User: The target is haloacid dehalogenase: MEYDVLMADGEAAANAGKPITDVIFDFGNVLIYWDPVAVMTPRYSDELVEQFLDNDISGFYDVNDELDYGMSNDDGVALMRERYGDQWADMMRYYLDNFVDSLTGVVPGARVLINDLKAAGVHVWGLSNWQKDLFPIALDNFDILRSLNDRVVSGYVSLRKPNKDIYEFALQQFGIDASGAVFVDDKAMNIVGANNAGIRGVRFKDSRALRALLIDAGVKIPAVRRA

The starting binder is a nanobody: QVQLQESGGGLVQAGGSLKLSCTASGLIDRIRAMGWFRQIARKKREFVASITSLSGRTNYLDSVKGRFIISRDDAKNTLYLQMNSLKPEDTAVYYCAAILNIRSLRDPDDYNYWGQGTQVTVSS

Predicted complex (target, then binder):
Amino acid sequence: MEYDVLMADGEAAANAGKPITDVIFDFGNVLIYWDPVAVMTPRYSDELVEQFLDNDISGFYDVNDELDYGMSNDDGVALMRERYGDQWADMMRYYLDNFVDSLTGVVPGARVLINDLKAAGVHVWGLSNWQKDLFPIALDNFDILRSLNDRVVSGYVSLRKPNKDIYEFALQQFGIDASGAVFVDDKAMNIVGANNAGIRGVRFKDSRALRALLIDAGVKIPAVRRA
Amino acid sequence: QVQLQESGGGLVQAGGSLKLSCTASGLIDRIRAMGWFRQIARKKREFVASITSLSGRTNYLDSVKGRFIISRDDAKNTLYLQMNSLKPEDTAVYYCAAILNIRSLRDPDDYNYWGQGTQVTVSS
């Protein structure tokens, strides 16, 4: 899937060219950086960290995806122990207990882009696959997330991207129409999911590229001259 | 924000060699792997090779194994692809890419940053 393209396939095709009134943001690597390596390398060797984060070896993403769907941290560690063994489960416990260290900063330009959108009268929302036990940590530590009009988090509702139902749930909760909404996510499959729910989407590269695309689509925000 | 710049492409006869380079700049400390992809016309970008940032573990497309060698120079923030025994089938635009969170090293949709590409043409 190409960057710098406002994708309007599937049910979103009817909305191509319509004005943009609402932008819905993913969080991880769109607004804030998520880096599980930063949690692990102070304690574990580089090779062991890379094995732990390799889903084929440890099942890290299989378990993390279940947490995103609503499984508790305790149940996730137990699942990892049952399927992948004690070593990986102990590392998963350490990761979850120190999760805040995985949140390594705000994506450059994201805060000013959100502020400019708000100043232009464009509503800003969040839609993230995130664990219910861990999301309060992100919300407490990052004012950019608190500055959004509202958020839908997969772990609280037991729905997840790219399934159509979470996008429909988000539209209803936010009280907005798909026709004026654009969804922003760094994962191509999540953009396809948004299009299947009638929402145009942008595969996120960086805040500068997103700003330029929104301006080209008619959003009245200032151009960025320098980083 | 990471910028990637490829170089080293060109025209070469079958059986020949080329070495591609990719210089990374910007906020590169969060990169967890880099890779090479290639694209023929409007087809989906095909995985060629990857190298992880922490341990330097490498992976290759089966059809290039033994002919292509991925490597990096951390002091220069440069990724390389040594391409030997080139075949006409290797003709493509080659892209450097970087990933922040390794979910799949082989899926171009998981890579966050891309260079502009460099053309490799292998004549028969």

Where do they meet?

Advisor: CDR1 lies near target Tyr33 and Asp35, CDR2 meets an acidic helix around target Glu50, and CDR3 reaches target Trp34, Tyr61 and Arg203. All structures and binding outcomes here are computed, with no measurements behind them. Numbering is sequential along each chain, and residues are the binder's unless assigned to the target.

User: What does histidine in place of Thr52 do in CDR2?

Advisor: It is predicted to diminish binding. Threonine both touches and hydrogen-bonds to target Glu50, whereas histidine only touches it, perhaps because its ring cannot position a donor as the small hydroxyl does.

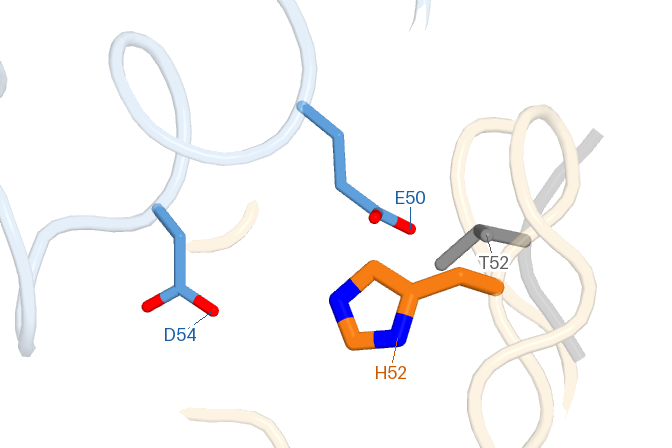
Histidine in place of Thr52 near target Glu50 and Asp54, with the old side chain gray, the new orange and target residues blue. The close-ups each come from a single predicted structure, whose polar contacts are dashed; only those that persist from model to model count as bonds in the text.

User: What about isoleucine in place of Leu27, glutamine in place of Thr52 and arginine in place of Asn101?

Advisor: This design ranks lower. The pose shifts, position 27 leaves target Pro108, and position 52 again loses its hydrogen bond. In CDR3, Arg101 gives up hydrogen bonds to target Asn29 and Trp34 and brings like charge near target Lys187. Any of these could contribute.

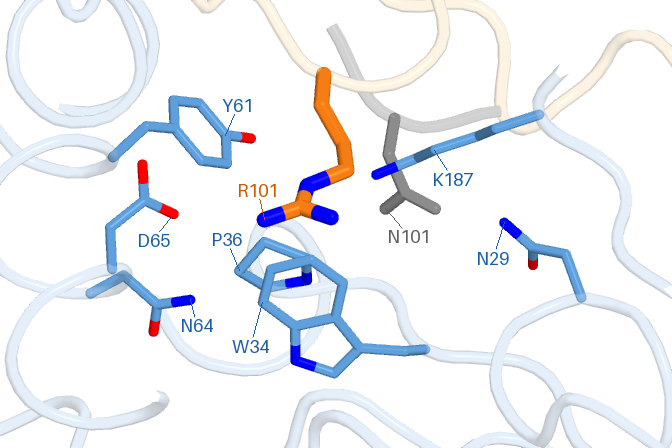
Arginine in place of Asn101, with target Asn29, Trp34, Tyr61 and Lys187.

User: And methionine in place of Arg30, with asparagine in place of Thr52?

Advisor: The predicted loss is large. In CDR1, methionine still rests on target Tyr33 but cannot reproduce arginine's hydrogen bonds to target Thr104. Asn52 lacks the bond to target Glu50, and Asn101 also loses its hydrogen bonds. Neither replacement can be blamed alone.

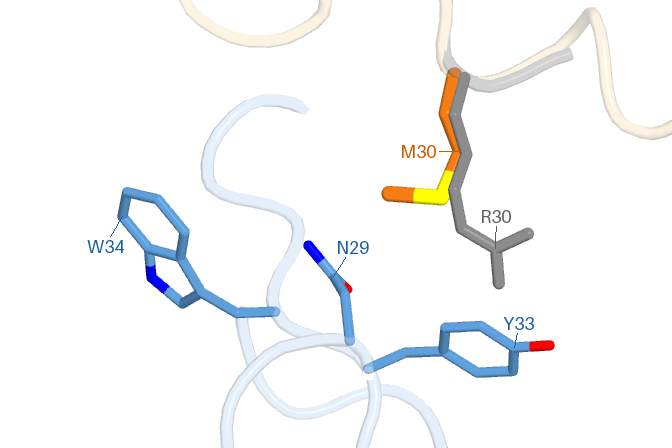
Methionine in place of Arg30 near target Asn29, Tyr33 and Trp34, with the old binder overlaid on the new pose.

User: How about threonine in place of Asn101, asparagine in place of Arg103 and glycine in place of Asp110?

Advisor: Predicted binding is essentially unchanged, and the starting design remains the baseline. Threonine, also small and polar, preserves the bonds to target Asn29 and Trp34 and adds contact with target Pro36. That may offset losing Arg103's salt bridge to target Asp65. Position 110 only grazes the target either way.

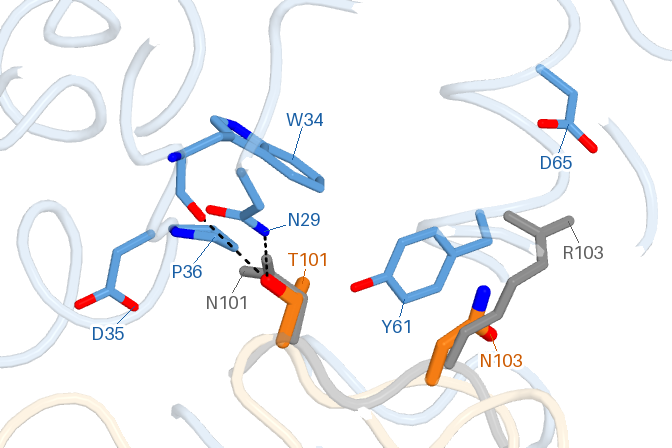
Threonine in place of Asn101 and asparagine in place of Arg103, with target Asn29, Trp34, Pro36 and Asp65.

User: What happens with glycine in place of Arg32?

Advisor: The modelled interface deteriorates. Removing this CDR1 side chain removes a salt bridge to target Asp35 and packing against target Val37, and glycine supplies nothing in return.

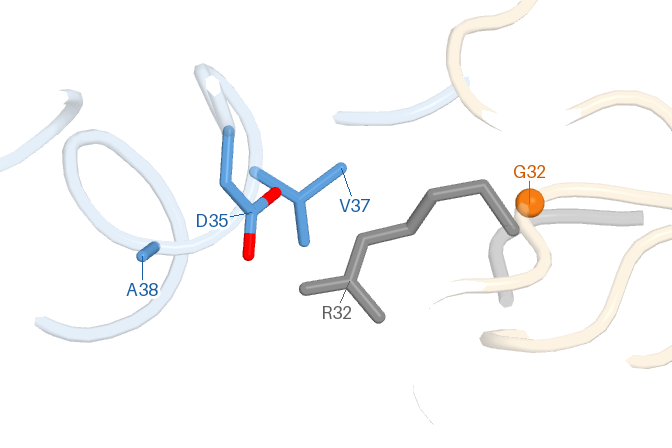
Glycine in place of Arg32, with target Asp35, Val37 and Ala38.

User: And leucine in place of Ile102, in CDR3?

Advisor: This is predicted to boost binding and becomes the baseline. Isoleucine's backbone bond to target Tyr61 gives way to packing against target Glu50 and Leu53. The side chains are isomers, so leucine's different branching probably suits this helix better.

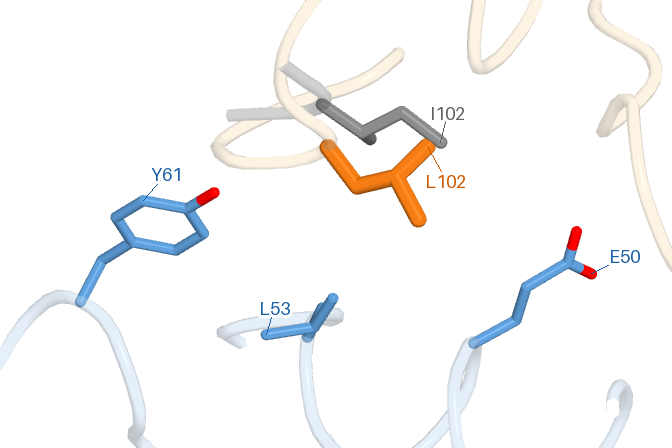
Leucine in place of Ile102, with target Glu50, Leu53 and Tyr61.

User: What about histidine in place of Arg57 and isoleucine in place of Arg103?

Advisor: Together they bring a predicted loss. Salt bridges to target Asp54 and Asp65 disappear, although Ile103 still touches target Tyr61. Shedding two positive charges plausibly matches this acidic surface less well.

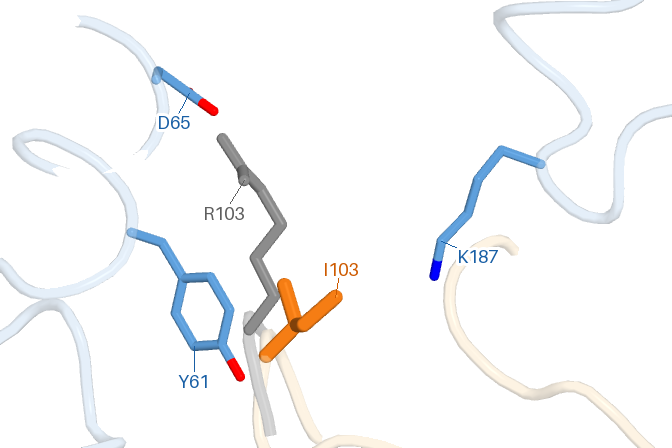
Isoleucine in place of Arg103, with target Tyr61, Asp65 and Lys187.

User: How do methionine in place of Leu102 and valine in place of Asp109 fare?

Advisor: The design ranks higher, and both enter the baseline. Flexible methionine lies against target Leu53 and Asp54, with a hydrogen bond between its backbone and that of target Asn55. Asp109 only skims the target in the preceding baseline, whereas valine meets target Met189. Either replacement could be responsible.

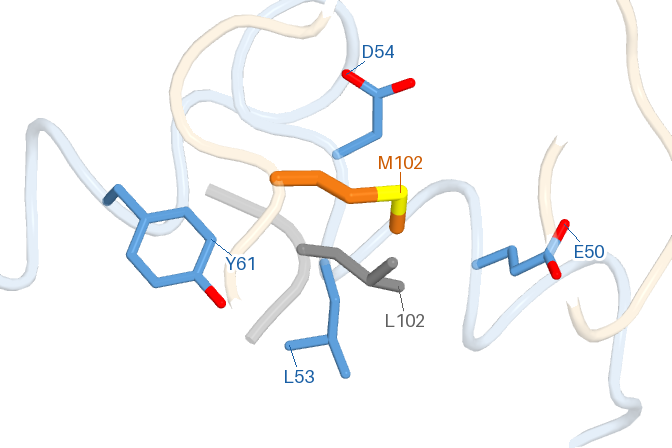
Methionine in place of Leu102, with target Glu50, Leu53, Asp54 and Tyr61.

User: And threonine in place of Ser55, with phenylalanine in place of Leu105?

Advisor: The modelled interface deteriorates sharply. In CDR2, threonine keeps serine's bonds to target Glu50 and adds contact with target Asp46. Position 105 goes from marginal contact to nothing steady. Hydrogen bonds rearrange elsewhere, but the contacts do not readily explain so large a loss.

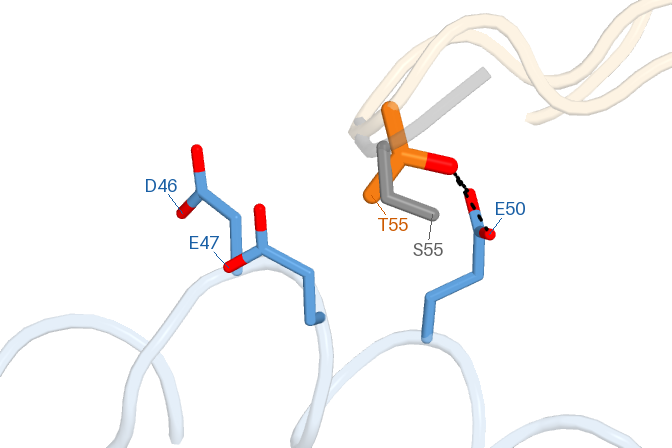
Threonine in place of Ser55, with target Asp46, Glu47 and Glu50.

User: What does leucine in place of Arg32 do?

Advisor: It ranks about level, so the baseline stays. The salt bridge to target Asp35 goes, but leucine retains contact with target Val37 and reaches target Leu53. Set beside glycine's result, this suggests packing can compensate for the charge.

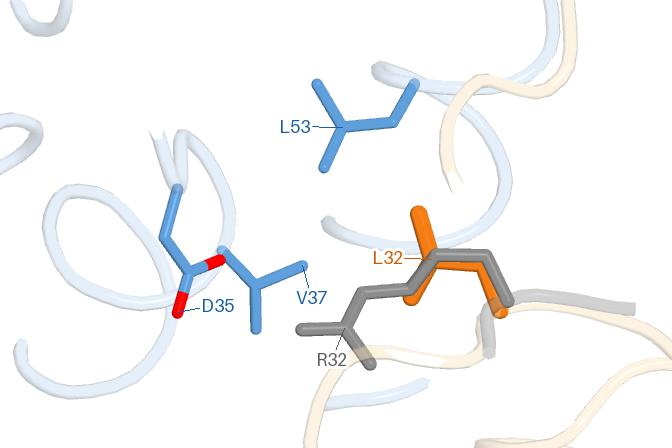
Leucine in place of Arg32, with target Asp35, Val37 and Leu53.

User: And serine in place of Met102?

Advisor: It is predicted to diminish binding greatly. Packing against target Leu53 and Asp54 vanishes, and the backbone bond switches from target Asn55 to target Tyr61. Serine is probably too small and polar for this patch.

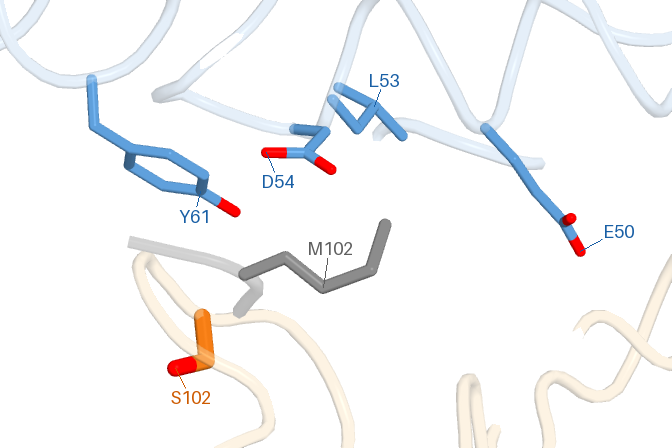
Serine in place of Met102, with target Glu50, Leu53, Asp54 and Tyr61.

User: What about threonine in place of Ser55, asparagine in place of Ser104 and aspartate in place of Val109?

Advisor: The modelled interface improves, and all three join the baseline. Restored Asp109 trades target Met189 for contact with target Ala188, plus a salt bridge and backbone bond to target Arg203. Thr55 again adds target Asp46, while Asn104 has no steady partner. Thr55 appears in both a gain and a loss, so its own effect is unresolved.

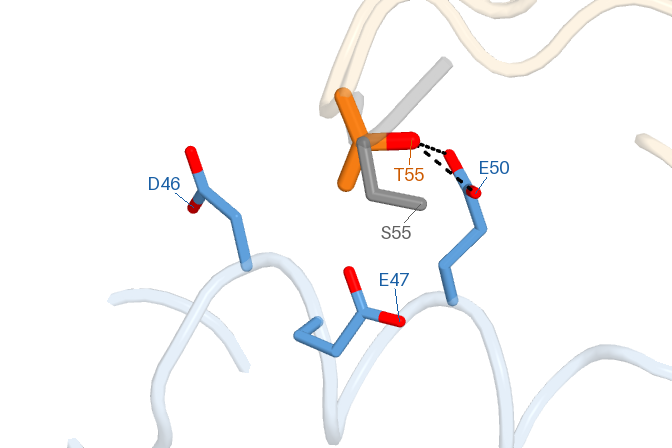
Threonine in place of Ser55, with target Asp46, Glu47 and Glu50.

User: How does isoleucine in place of Thr55 compare?

Advisor: Predicted binding holds steady, and threonine stays. Isoleucine loses the hydroxyl's bond to target Glu50 but keeps the backbone bond and the same packing partners, suggesting the hydroxyl is dispensable.

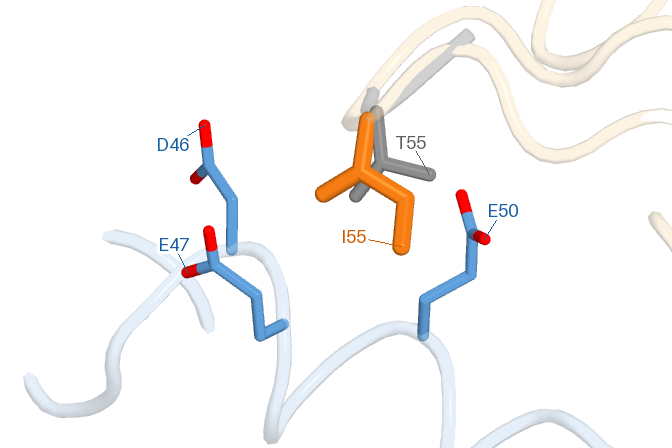
Isoleucine in place of Thr55, with target Asp46, Glu47 and Glu50.

User: And histidine in place of Tyr111, with valine in place of Asn112?

Advisor: This design ranks far lower. Histidine retains the backbone bonds to target Tyr3 and Arg203. Valine gains a backbone bond to target Tyr3 but cannot make asparagine's bond to target Asp186. Elsewhere in CDR3, Asn101 loses its hold on target Asn29 and Trp34, so the pair may disturb the wider loop.

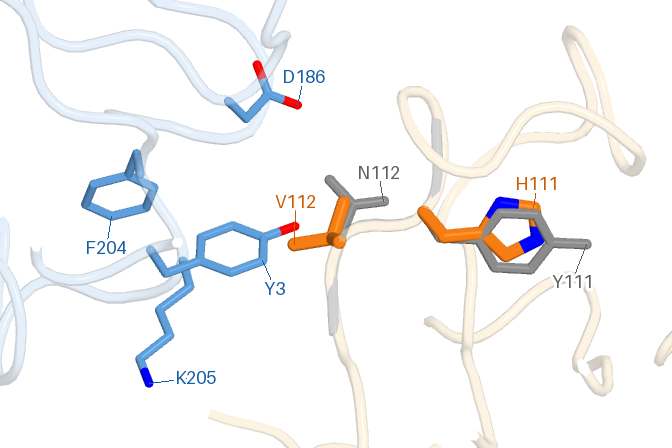
Histidine in place of Tyr111 and valine in place of Asn112, with target Tyr3, Asp186, Phe204 and Lys205.

User: What does glycine in place of Arg30 do?

Advisor: The result is a predicted loss. Contact with target Tyr33 and the hydrogen bonds to target Thr104 disappear while other contacts persist, which points to the value of arginine's reach and donor groups.

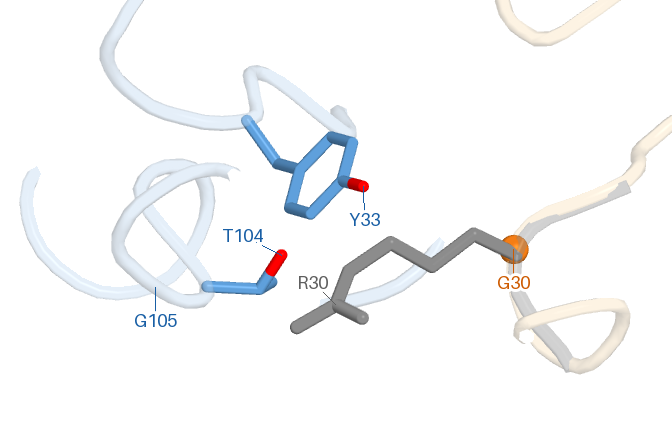
Glycine in place of Arg30, with target Tyr33, Thr104 and Gly105.

User: Which design ranks highest overall?

Advisor: The one carrying Thr55, Met102 and Asn104: QVQLQESGGGLVQAGGSLKLSCTASGLIDRIRAMGWFRQIARKKREFVASITSLTGRTNYLDSVKGRFIISRDDAKNTLYLQMNSLKPEDTAVYYCAAILNMRNLRDPDDYNYWGQGTQVTVSS

It ranks far higher than the start, and its interface is predicted with confidence.

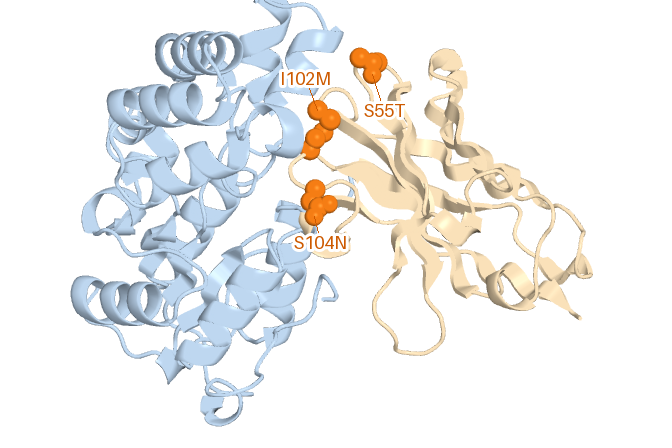
The final complex, with the target pale blue, the binder pale orange and side chains that differ from the start as orange spheres.

User: What does this target want from a binder?

Advisor: The predictions favor arginine at 30 for target Tyr33 and Thr104, threonine at 52 for target Glu50, and a small polar residue at 101 for target Asn29 and Trp34. Position 102 favors leucine or methionine near target Leu53, although Met102 shows no steady contact in the final model. Arginine or leucine serves at 32, and threonine or isoleucine at 55.

Combined replacements more tentatively support keeping Arg57 and Arg103 facing the target's acidic residues, Asp109 beside target Arg203, and Asn112 beside target Asp186. The predictions argue against glycine at 30 or 32, serine at 102, bulkier residues at 52, and possibly positive charge at 101.